# Swapping residues in an antibody against Herbaspirillum UDP-glucose 4-epimerase

The surface this antibody covers on UDP-glucose 4-epimerase from Herbaspirillum has two main parts. One is a loop in which phenylalanine and proline lead into a pair of arginines. The other is a helix displaying tryptophan, alanine, valine and asparagine, followed by a stretch rich in leucines and acidic residues. Every structure and binding effect described here comes from computation, and none has been measured.

The target sequence: MQAPVHHQEQYKGFHISLRCSGAQGLWEVSDVHIAHGSAMAPALFPRRQLPGRFESAGLAIERGMGWARAVIDNLDPALDGERTAS

The starting antibody Fv: VH: QVQLVQSGAEVKKPGASVKVSCKASGYTFTGYFMNWVRQAPGQGLEWMGDIFPKLGDAQYDKKFQGRVTMTRDTSISTAYMELSRLRSDDTAVYYCARQSRSLVSAGGLDVWGQGTTVTVSS VL: DIQMTQSPSFLSASVGDRVTITCRASQGISSELAWYQQKPEKAPKRLIYAASNLDSGVPSRFSGSGSGTEFTLTISSLQPEDFATYYCQQGYSTPYTFGQGTKLEIK

Backbone model:
Amino acid sequence: MQAPVHHQEQYKGFHISLRCSGAQGLWEVSDVHIAHGSAMAPALFPRRQLPGRFESAGLAIERGMGWARAVIDNLDPALDGERTAS
Amino acid sequence: QVQLVQSGAEVKKPGASVKVSCKASGYTFTGYFMNWVRQAPGQGLEWMGDIFPKLGDAQYDKKFQGRVTMTRDTSISTAYMELSRLRSDDTAVYYCARQSRSLVSAGGLDVWGQGTTVTVSS
Amino acid sequence: DIQMTQSPSFLSASVGDRVTITCRASQGISSELAWYQQKPEKAPKRLIYAASNLDSGVPSRFSGSGSGTEFTLTISSLQPEDFATYYCQQGYSTPYTFGQGTKLEIK
């Protein structure tokens, strides 16, 4: 059993945190956390795992980062009824 | 006005499938997770899964894995939930609900459809 | 999965009473908790998000508090229209999970 691999990256003012878990030579994105500004901020949506198994932690990270960036790129800037003015 | 309008009631036999639609209006459909929640008669609320309409990626609660499919048609701002191999204990009201969000919180489910009653009986 | 436990399951109170409903999470959820009101044959309506933020149009007699694992919903002066079932729900991680509900009866 492999220890989990963590990856963190800033993207367009958002902090992306991934945890990738490996078993029997296959890896998955076991947690995705996206927050505005810093890892200490509340998540924009509930934490979740992503589908898919990969031959390496690097490939799982690539999948998770691709997904997270795509979500961030398609967020509606107007958050109806819950918007906090900056 | 943000609004979710669901398709009408369904009566099904065990073993059949049902597909419920949820038409969104008054907001950018593709920018919010859409959720499906059901409620059996006299029971509490049960989350079934969600979908991100821009990407079409869906996630399901494990108790529905293999029987539920969540899809959408972004051209008509409509989400769908299909449940297959129906059993009598799938009799419930099925709701679509929009995931809210803010820069400080995930926020929960801020807008709900009116519900679609699905009755499964032999 | 995060389990949410509400108490009490049933509550009977008079108009004007202060009512408190509690919700406990099986693990820490920070402040990612919402409260919903559901009247018979209606969809749930969100009252409170992020533990303590009141939704627009919700009467000020409703308030929420708590963080971590223990949360409360308070109705400061019960009105006849408040008879309903109330649910808490954690939004920390999927799957979303709800408390079993608290049915509030007004006398």

Binder residues carry H: for the heavy chain or L: for the light chain, and residues without a prefix belong to the target. Numbering runs sequentially along each chain and follows no antibody scheme. Each step is compared with the baseline, the best design up to that point.

## Step 1: H:T30A/H:L55I/L:Y92P

Is the H:T30A/H:L55I/L:Y92P variant predicted to bind more strongly?

Prediction: No, it appears to bind far more weakly.

In the baseline, H:Thr30 in CDR-H1 grazes Asn74, H:Leu55 in CDR-H2 rests on Ala70, and L:Tyr92 in CDR-L3 lies against Arg47, their backbones hydrogen-bonded. The variant cannot be placed reliably. Proline may distort that backbone pairing, but no swap is tested alone here. We keep the starting design.

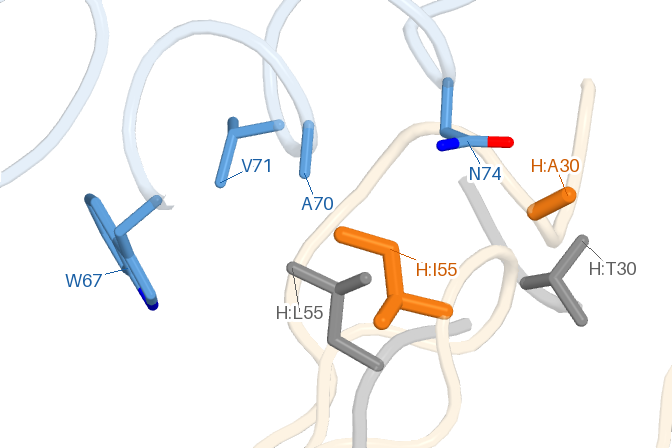
H:L55I and H:T30A near Trp67, Ala70, Val71 and Asn74, with old side chains gray, new ones orange and target residues blue. Only one of the repeated predictions is pictured each time, with dashes for its possible hydrogen bonds; a bond that most other predictions lack is treated as absent in the text.

## Step 2: H:V104D

How would you describe the impact of H:V104D on binding?

Prediction: Negligible, most likely.

H:Val104 in CDR-H3 only brushes Pro42 and Thr84. Aspartate finds no lasting partner, and the antibody shifts on the target. The valine seems to contribute little, and the baseline stays.

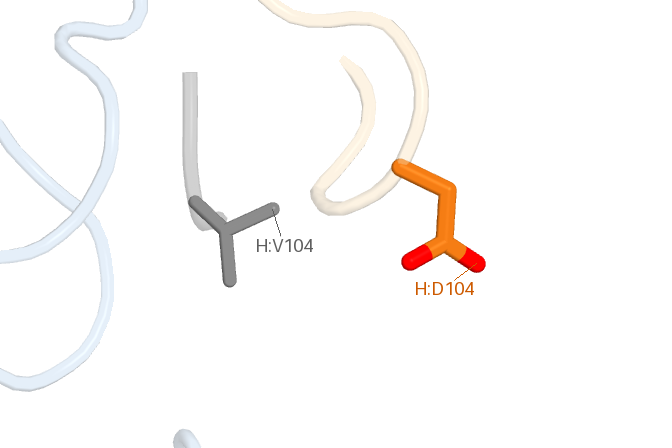
H:V104D, with the old binder laid onto the new pose and no target residue near enough to draw.

## Step 3: H:Y27W/H:L55D/L:Y96W

Is it true that H:Y27W/H:L55D/L:Y96W would leave binding unaffected?

Prediction: No, binding would drop sharply.

H:Tyr27 in CDR-H1 has no regular target contact, while H:Leu55 meets Ala70 and L:Tyr96 in CDR-L3 meets Pro46. No dependable complex emerges after the swaps, so we discard them. A charge beside nonpolar Ala70 or a larger ring against Pro46 could each be costly.

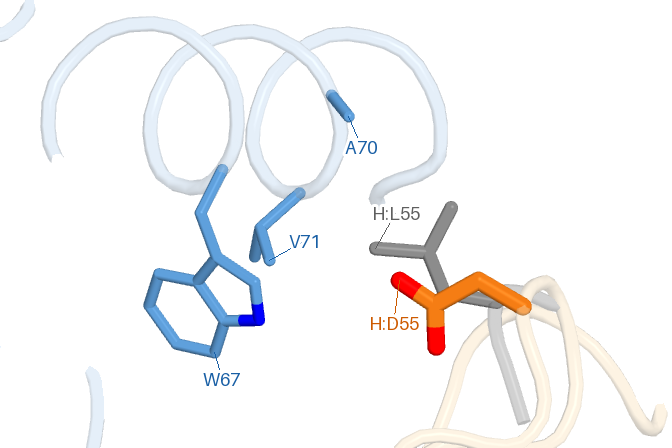
H:L55D near Trp67, Ala70 and Val71, with the variant laid onto the earlier pose.

## Step 4: H:G31S/H:A106W/L:Y49K

Does H:G31S/H:A106W/L:Y49K reduce binding?

Prediction: Yes, it reduces it greatly.

Beforehand, H:Ala106 in CDR-H3 touches Phe45 and pairs its backbone with that of Ala43. H:Gly31 in CDR-H1 skims Asn74 and Leu75, and framework residue L:Tyr49 has no steady partner. The variant's placement is uncertain. Tryptophan may be too bulky for the alanine's space, though the swaps cannot be separated here. The baseline stands.

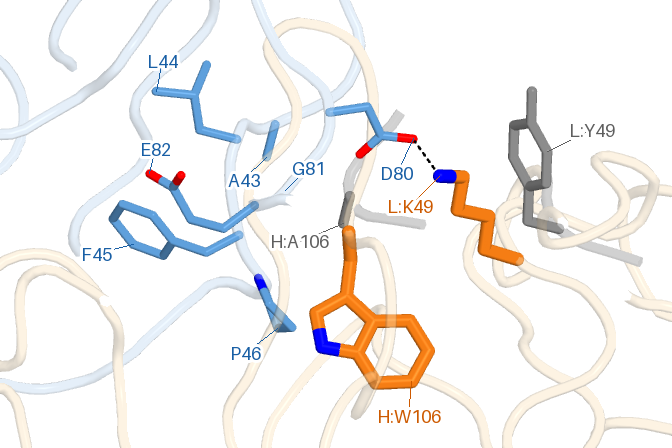
H:A106W and L:Y49K with target residues including Ala43, Phe45, Pro46 and Glu82.

## Step 5: H:F52L/H:D110H/L:T94D

Is H:F52L/H:D110H/L:T94D predicted to strengthen binding?

Prediction: No, it appears to weaken it.

H:Phe52 in CDR-H2 covers Val71 and Asn74, whereas leucine hardly reaches Val71. In CDR-L3, L:Asp94 stays against Arg48 and bonds to the Gln49 backbone, but loses threonine's hydrogen bonds to Arg47. Elsewhere, contacts with Phe45, His36 and Arg47 disappear. Replacing H:Asp110 in CDR-H3 removes a like charge near Glu82, yet any benefit seems outweighed, and we keep none of these swaps.

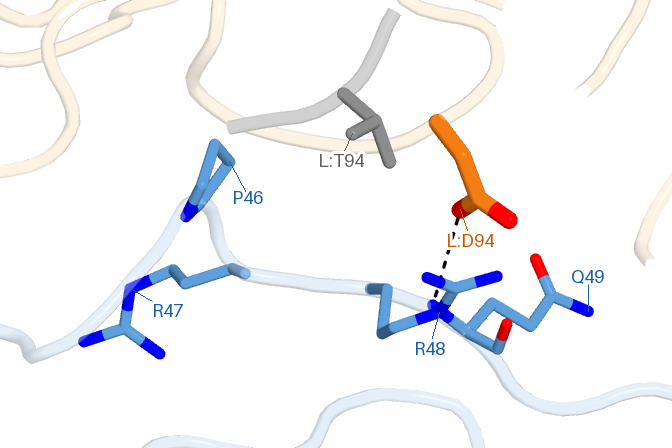
L:T94D beside Pro46, Arg47, Arg48 and Gln49.

## Step 6: H:R98V

How would you describe the impact of H:R98V?

Prediction: Positive, most likely.

At the base of CDR-H3, neither arginine nor valine holds a target contact. Elsewhere, H:Tyr32 gains a hydrogen bond to Asp76 and H:Leu103 settles against Leu79, while H:Gln99 loosens from Pro46. The effect is presumably indirect, perhaps through how the loops sit. H:R98V enters the baseline.

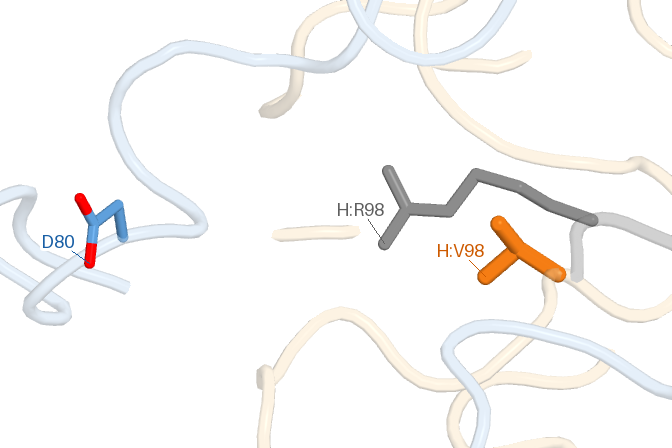
H:R98V with the target's Asp80.

## Step 7: H:Y32M/H:F33I/H:D50Q

Would H:Y32M/H:F33I/H:D50Q leave binding unaffected?

Prediction: No, binding would fall steeply.

In CDR-H1, H:Tyr32 bonds to Asp76 and touches Leu79, while H:Phe33 nestles among Phe45, Arg48 and Trp67. H:Asp50 in CDR-H2 forms a salt bridge with Arg48. The swaps remove a hydroxyl, aromatic rings and a charge together, and no credible binding arrangement remains. Any of those losses might matter, and the baseline is unchanged.

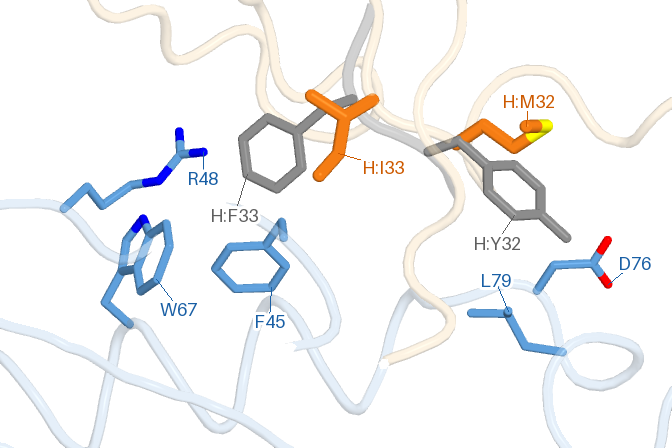
H:Y32M and H:F33I laid onto the earlier pose, near Phe45, Arg48, Trp67, Asp76 and Leu79.

## Step 8: H:K54S/H:Q99V/L:G91I

Does H:K54S/H:Q99V/L:G91I reduce binding?

Prediction: Yes, by a wide margin.

H:Ser54 in CDR-H2 keeps lysine's contact with Asn74 and adds a hydrogen bond. H:Val99 in CDR-H3 loses glutamine's faint touch on Leu44 and Phe45, and L:Ile91 in CDR-L3 grazes Pro46 as glycine does. The antibody moves, parting H:Leu103 from Leu79 and breaking the backbone pairing of L:Thr94 with Arg47. New hydrogen bonds apparently cannot offset this, so we drop the set.

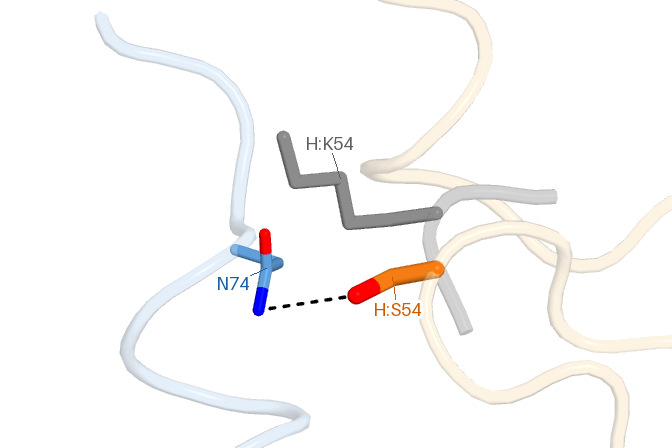
H:K54S beside Asn74.

## Step 9: H:G31S

Is the H:G31S variant predicted to bind more strongly?

Prediction: No, it appears comparable.

Where glycine merely skims the end of the helix, serine hydrogen-bonds to the Asn74 backbone and leans on Leu75 and Asp76. These contacts bring no clear gain, perhaps because the new bond replaces one to water. The baseline keeps glycine.

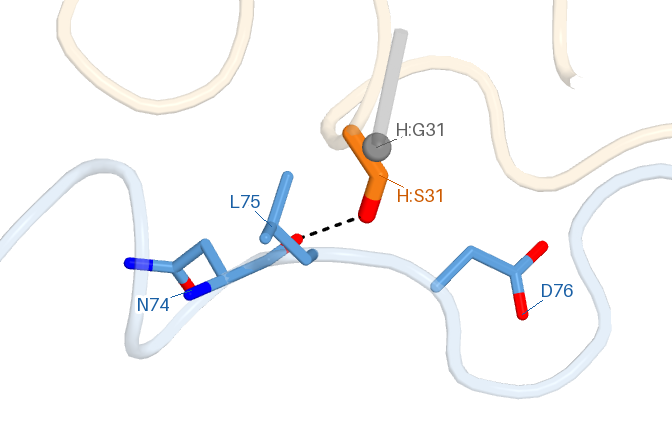
H:G31S beside Asn74, Leu75 and Asp76.

## Step 10: H:G31S/H:F52Y/H:R101Q

What impact would you expect from H:G31S/H:F52Y/H:R101Q?

Prediction: A positive one, most likely.

H:Tyr52 keeps a ring on Val71 and hydrogen-bonds to Asn74. H:Ser31 bonds to the Asn74 backbone, and the backbone of H:Thr30 also engages that residue. In CDR-H3, H:Arg101 brushes Leu79 and Glu82, and glutamine brushes only Glu82. The polar network around Asn74 is a plausible cause, though no single swap can take the credit. All three join the baseline.

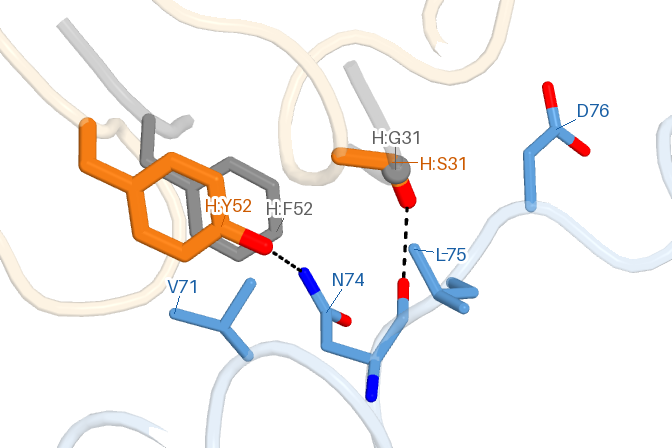
H:F52Y and H:G31S near Val71, Asn74, Leu75 and Asp76.

## Step 11: H:Y52F/L:Y92H/L:T94K

Is it true that H:Y52F/L:Y92H/L:T94K would leave binding unaffected?

Prediction: No, binding would drop a long way.

Reverting H:Tyr52 removes the hydroxyl available to Asn74. L:Tyr92 and L:Thr94 both pair with the Arg47 backbone in the baseline, and the threonine also touches Arg48. Lysine there might be repelled by the arginines, but the modelled complex is too uncertain to tell. Nothing carries forward.

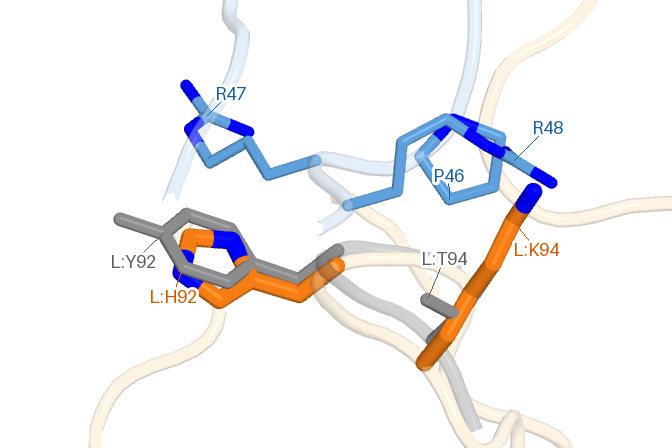
L:T94K and L:Y92H laid onto the earlier pose, beside Pro46, Arg47 and Arg48.

## Step 12: L:Y92S

Does L:Y92S reduce binding?

Prediction: No, binding holds.

Serine gives up tyrosine's packing against Arg47 but preserves the backbone hydrogen bond, while L:Thr94 slips off Arg48. This suggests that the ring is dispensable as long as the backbone pairing survives. With no gain, the baseline keeps tyrosine.

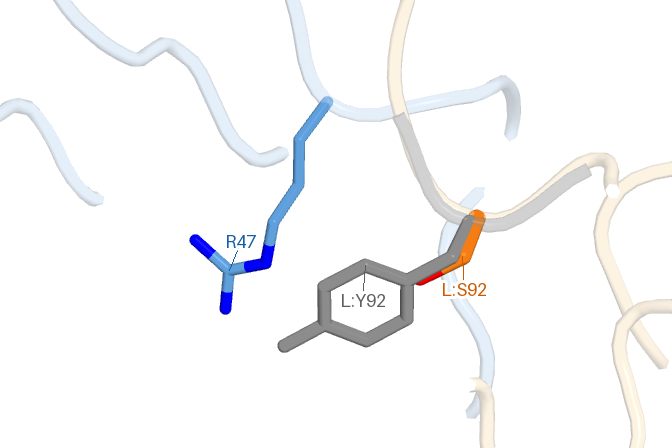
L:Y92S beside Arg47.

## Step 13: H:G107P

Is H:G107P predicted to strengthen binding?

Prediction: Yes, the variant appears to bind more strongly.

H:Gly107 in CDR-H3 has no lasting target contact, whereas proline fits against Ala43, Phe45 and Pro46. Its compact nonpolar ring suits this hydrophobic stretch, and it may also stiffen the antibody loop, lowering the cost of ordering it. We carry it forward.

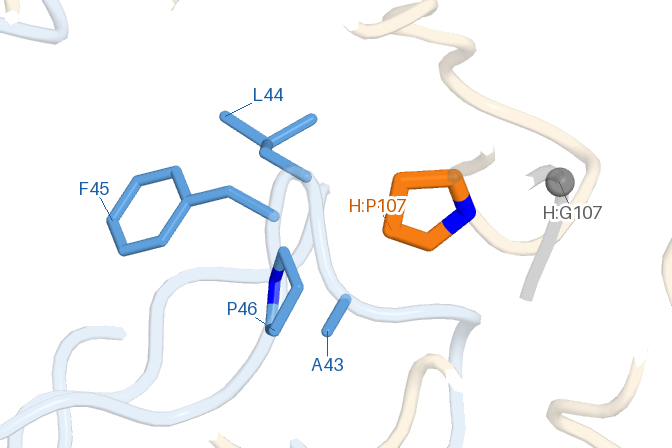
H:G107P with Ala43, Leu44, Phe45 and Pro46.

## Step 14: H:F29S/H:Q99F/H:L103Y

How would you describe the impact of H:F29S/H:Q99F/H:L103Y?

Prediction: Strongly negative, most likely.

H:Leu103 in CDR-H3 contacts Phe14, His36, Leu79 and Asp80, and tyrosine trades the last two for Leu44 and Leu75. H:Phe99 loses glutamine's light contact with the target loop. Neither H:Phe29 nor its replacement engages the target, but the ring may support CDR-H1 from within. The antibody shifts, and H:Ser31 and H:Tyr32 release Asp76. The cause remains unresolved, and the baseline stays.

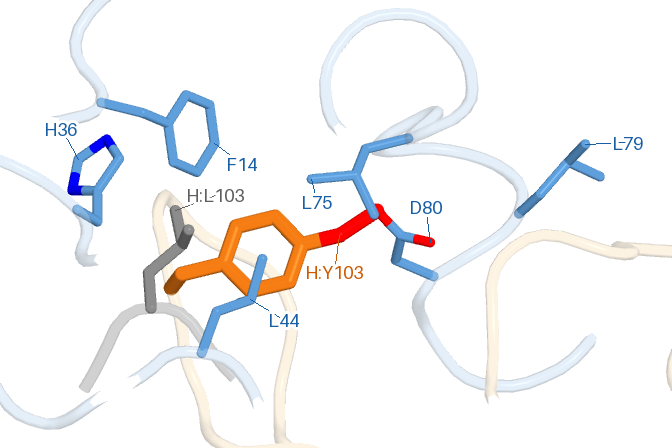
H:L103Y among Phe14, His36, Leu44, Leu75, Leu79 and Asp80.

## Step 15: L:Y92N

Would L:Y92N leave binding unaffected?

Prediction: No, binding would drop sharply.

Asparagine loses tyrosine's backbone bond to Arg47 and only grazes that residue and Asp31. The antibody repositions: L:Gly91 and L:Tyr96 bond to the Arg47 backbone, but H:Pro107 leaves Phe45 and Pro46, and H:Leu103 leaves Leu79. Since serine is tolerated, this rearrangement is a likelier cause than the missing ring. The contacts do not explain why asparagine provokes it. We retain tyrosine.

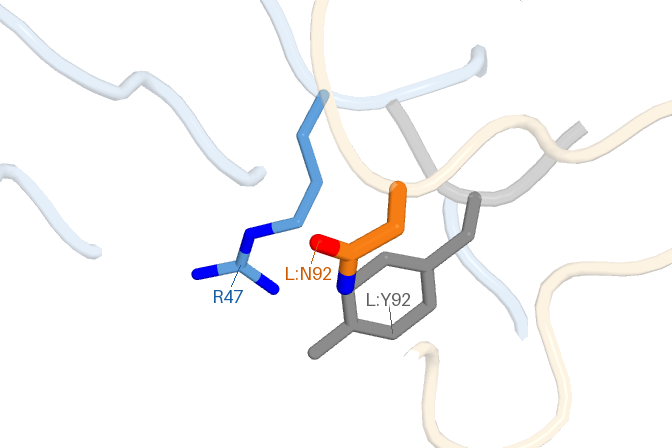
L:Y92N beside Arg47.

## Step 16: H:A106S

Does H:A106S reduce binding?

Prediction: No, it stays about level.

In this baseline H:Ala106 only brushes Pro42 and Ala43, and serine does the same. A small side chain seems sufficient, and the hydroxyl finds no partner. Alanine stays.

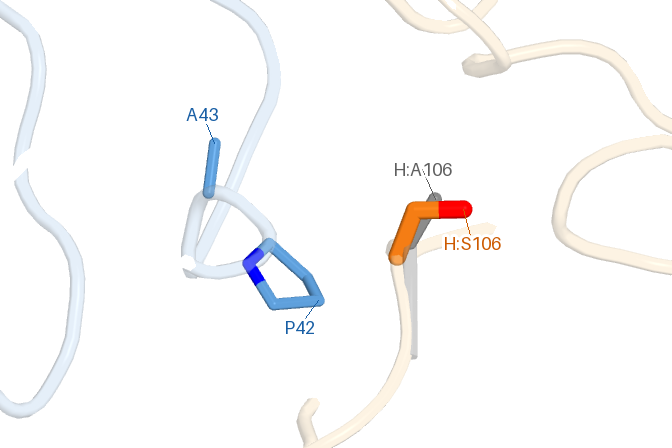
H:A106S near Pro42 and Ala43.

## Step 17: H:F33D

Is the H:F33D variant predicted to bind more strongly?

Prediction: No, it appears to bind far more weakly.

H:Phe33 sits against Phe45, Arg48 and Trp67, and with aspartate the antibody finds no convincing placement. A short, charged side chain probably cannot replace a ring between aromatic neighbors, even with an arginine nearby. We keep phenylalanine.

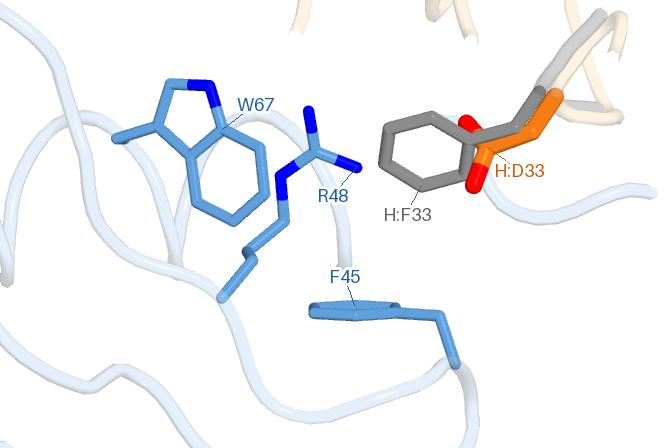
H:F33D laid onto the earlier pose, with Phe45, Arg48 and Trp67.

## The resulting design

The best design overall carries H:G31S/H:F52Y/H:R98V/H:R101Q/H:G107P. It is predicted to bind far better than the start, and its interface is modelled with confidence.

Its sequence: VH: QVQLVQSGAEVKKPGASVKVSCKASGYTFTSYFMNWVRQAPGQGLEWMGDIYPKLGDAQYDKKFQGRVTMTRDTSISTAYMELSRLRSDDTAVYYCAVQSQSLVSAPGLDVWGQGTTVTVSS VL: DIQMTQSPSFLSASVGDRVTITCRASQGISSELAWYQQKPEKAPKRLIYAASNLDSGVPSRFSGSGSGTEFTLTISSLQPEDFATYYCQQGYSTPYTFGQGTKLEIK

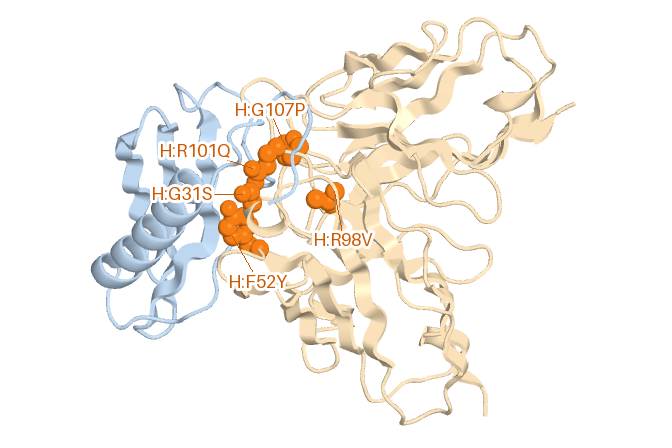
The whole final complex, with the target pale blue, the binder pale orange and side chains that differ from the start as orange spheres.

## What does this target want from a binder?

At the target loop, the predictions favor an aromatic ring at H:Phe33, against Phe45, Arg48 and the helix's Trp67, and a compact nonpolar ring at H:Pro107. Single swaps support both. They also favor keeping L:Tyr92 and L:Thr94 paired with the Arg47 backbone, and serine can stand in for the tyrosine. In the final model, the acidic H:Asp50 and L:Glu32 form salt bridges with Arg48 and Arg47 respectively, though neither is tested alone.

Along the helix and beyond, the predictions favor hydroxyl-bearing side chains: H:Ser31 and H:Tyr52 toward Asn74, and H:Thr28 and H:Tyr32 toward Asp76. Nonpolar H:Leu55 covers Ala70, and H:Leu103 reaches Phe14, His36 and Leu79. These preferences rest on contacts and grouped swaps, so they are less certain. Behind the interface, H:Val98 is favored over arginine.

The predictions argue against aspartate in place of H:Phe33 and asparagine in place of L:Tyr92. More tentatively, they discourage bulk at H:Ala106 and charge at H:Leu55 or L:Thr94. Overall, they favor swaps that add complementary contacts while leaving the antibody seated on both loop and helix.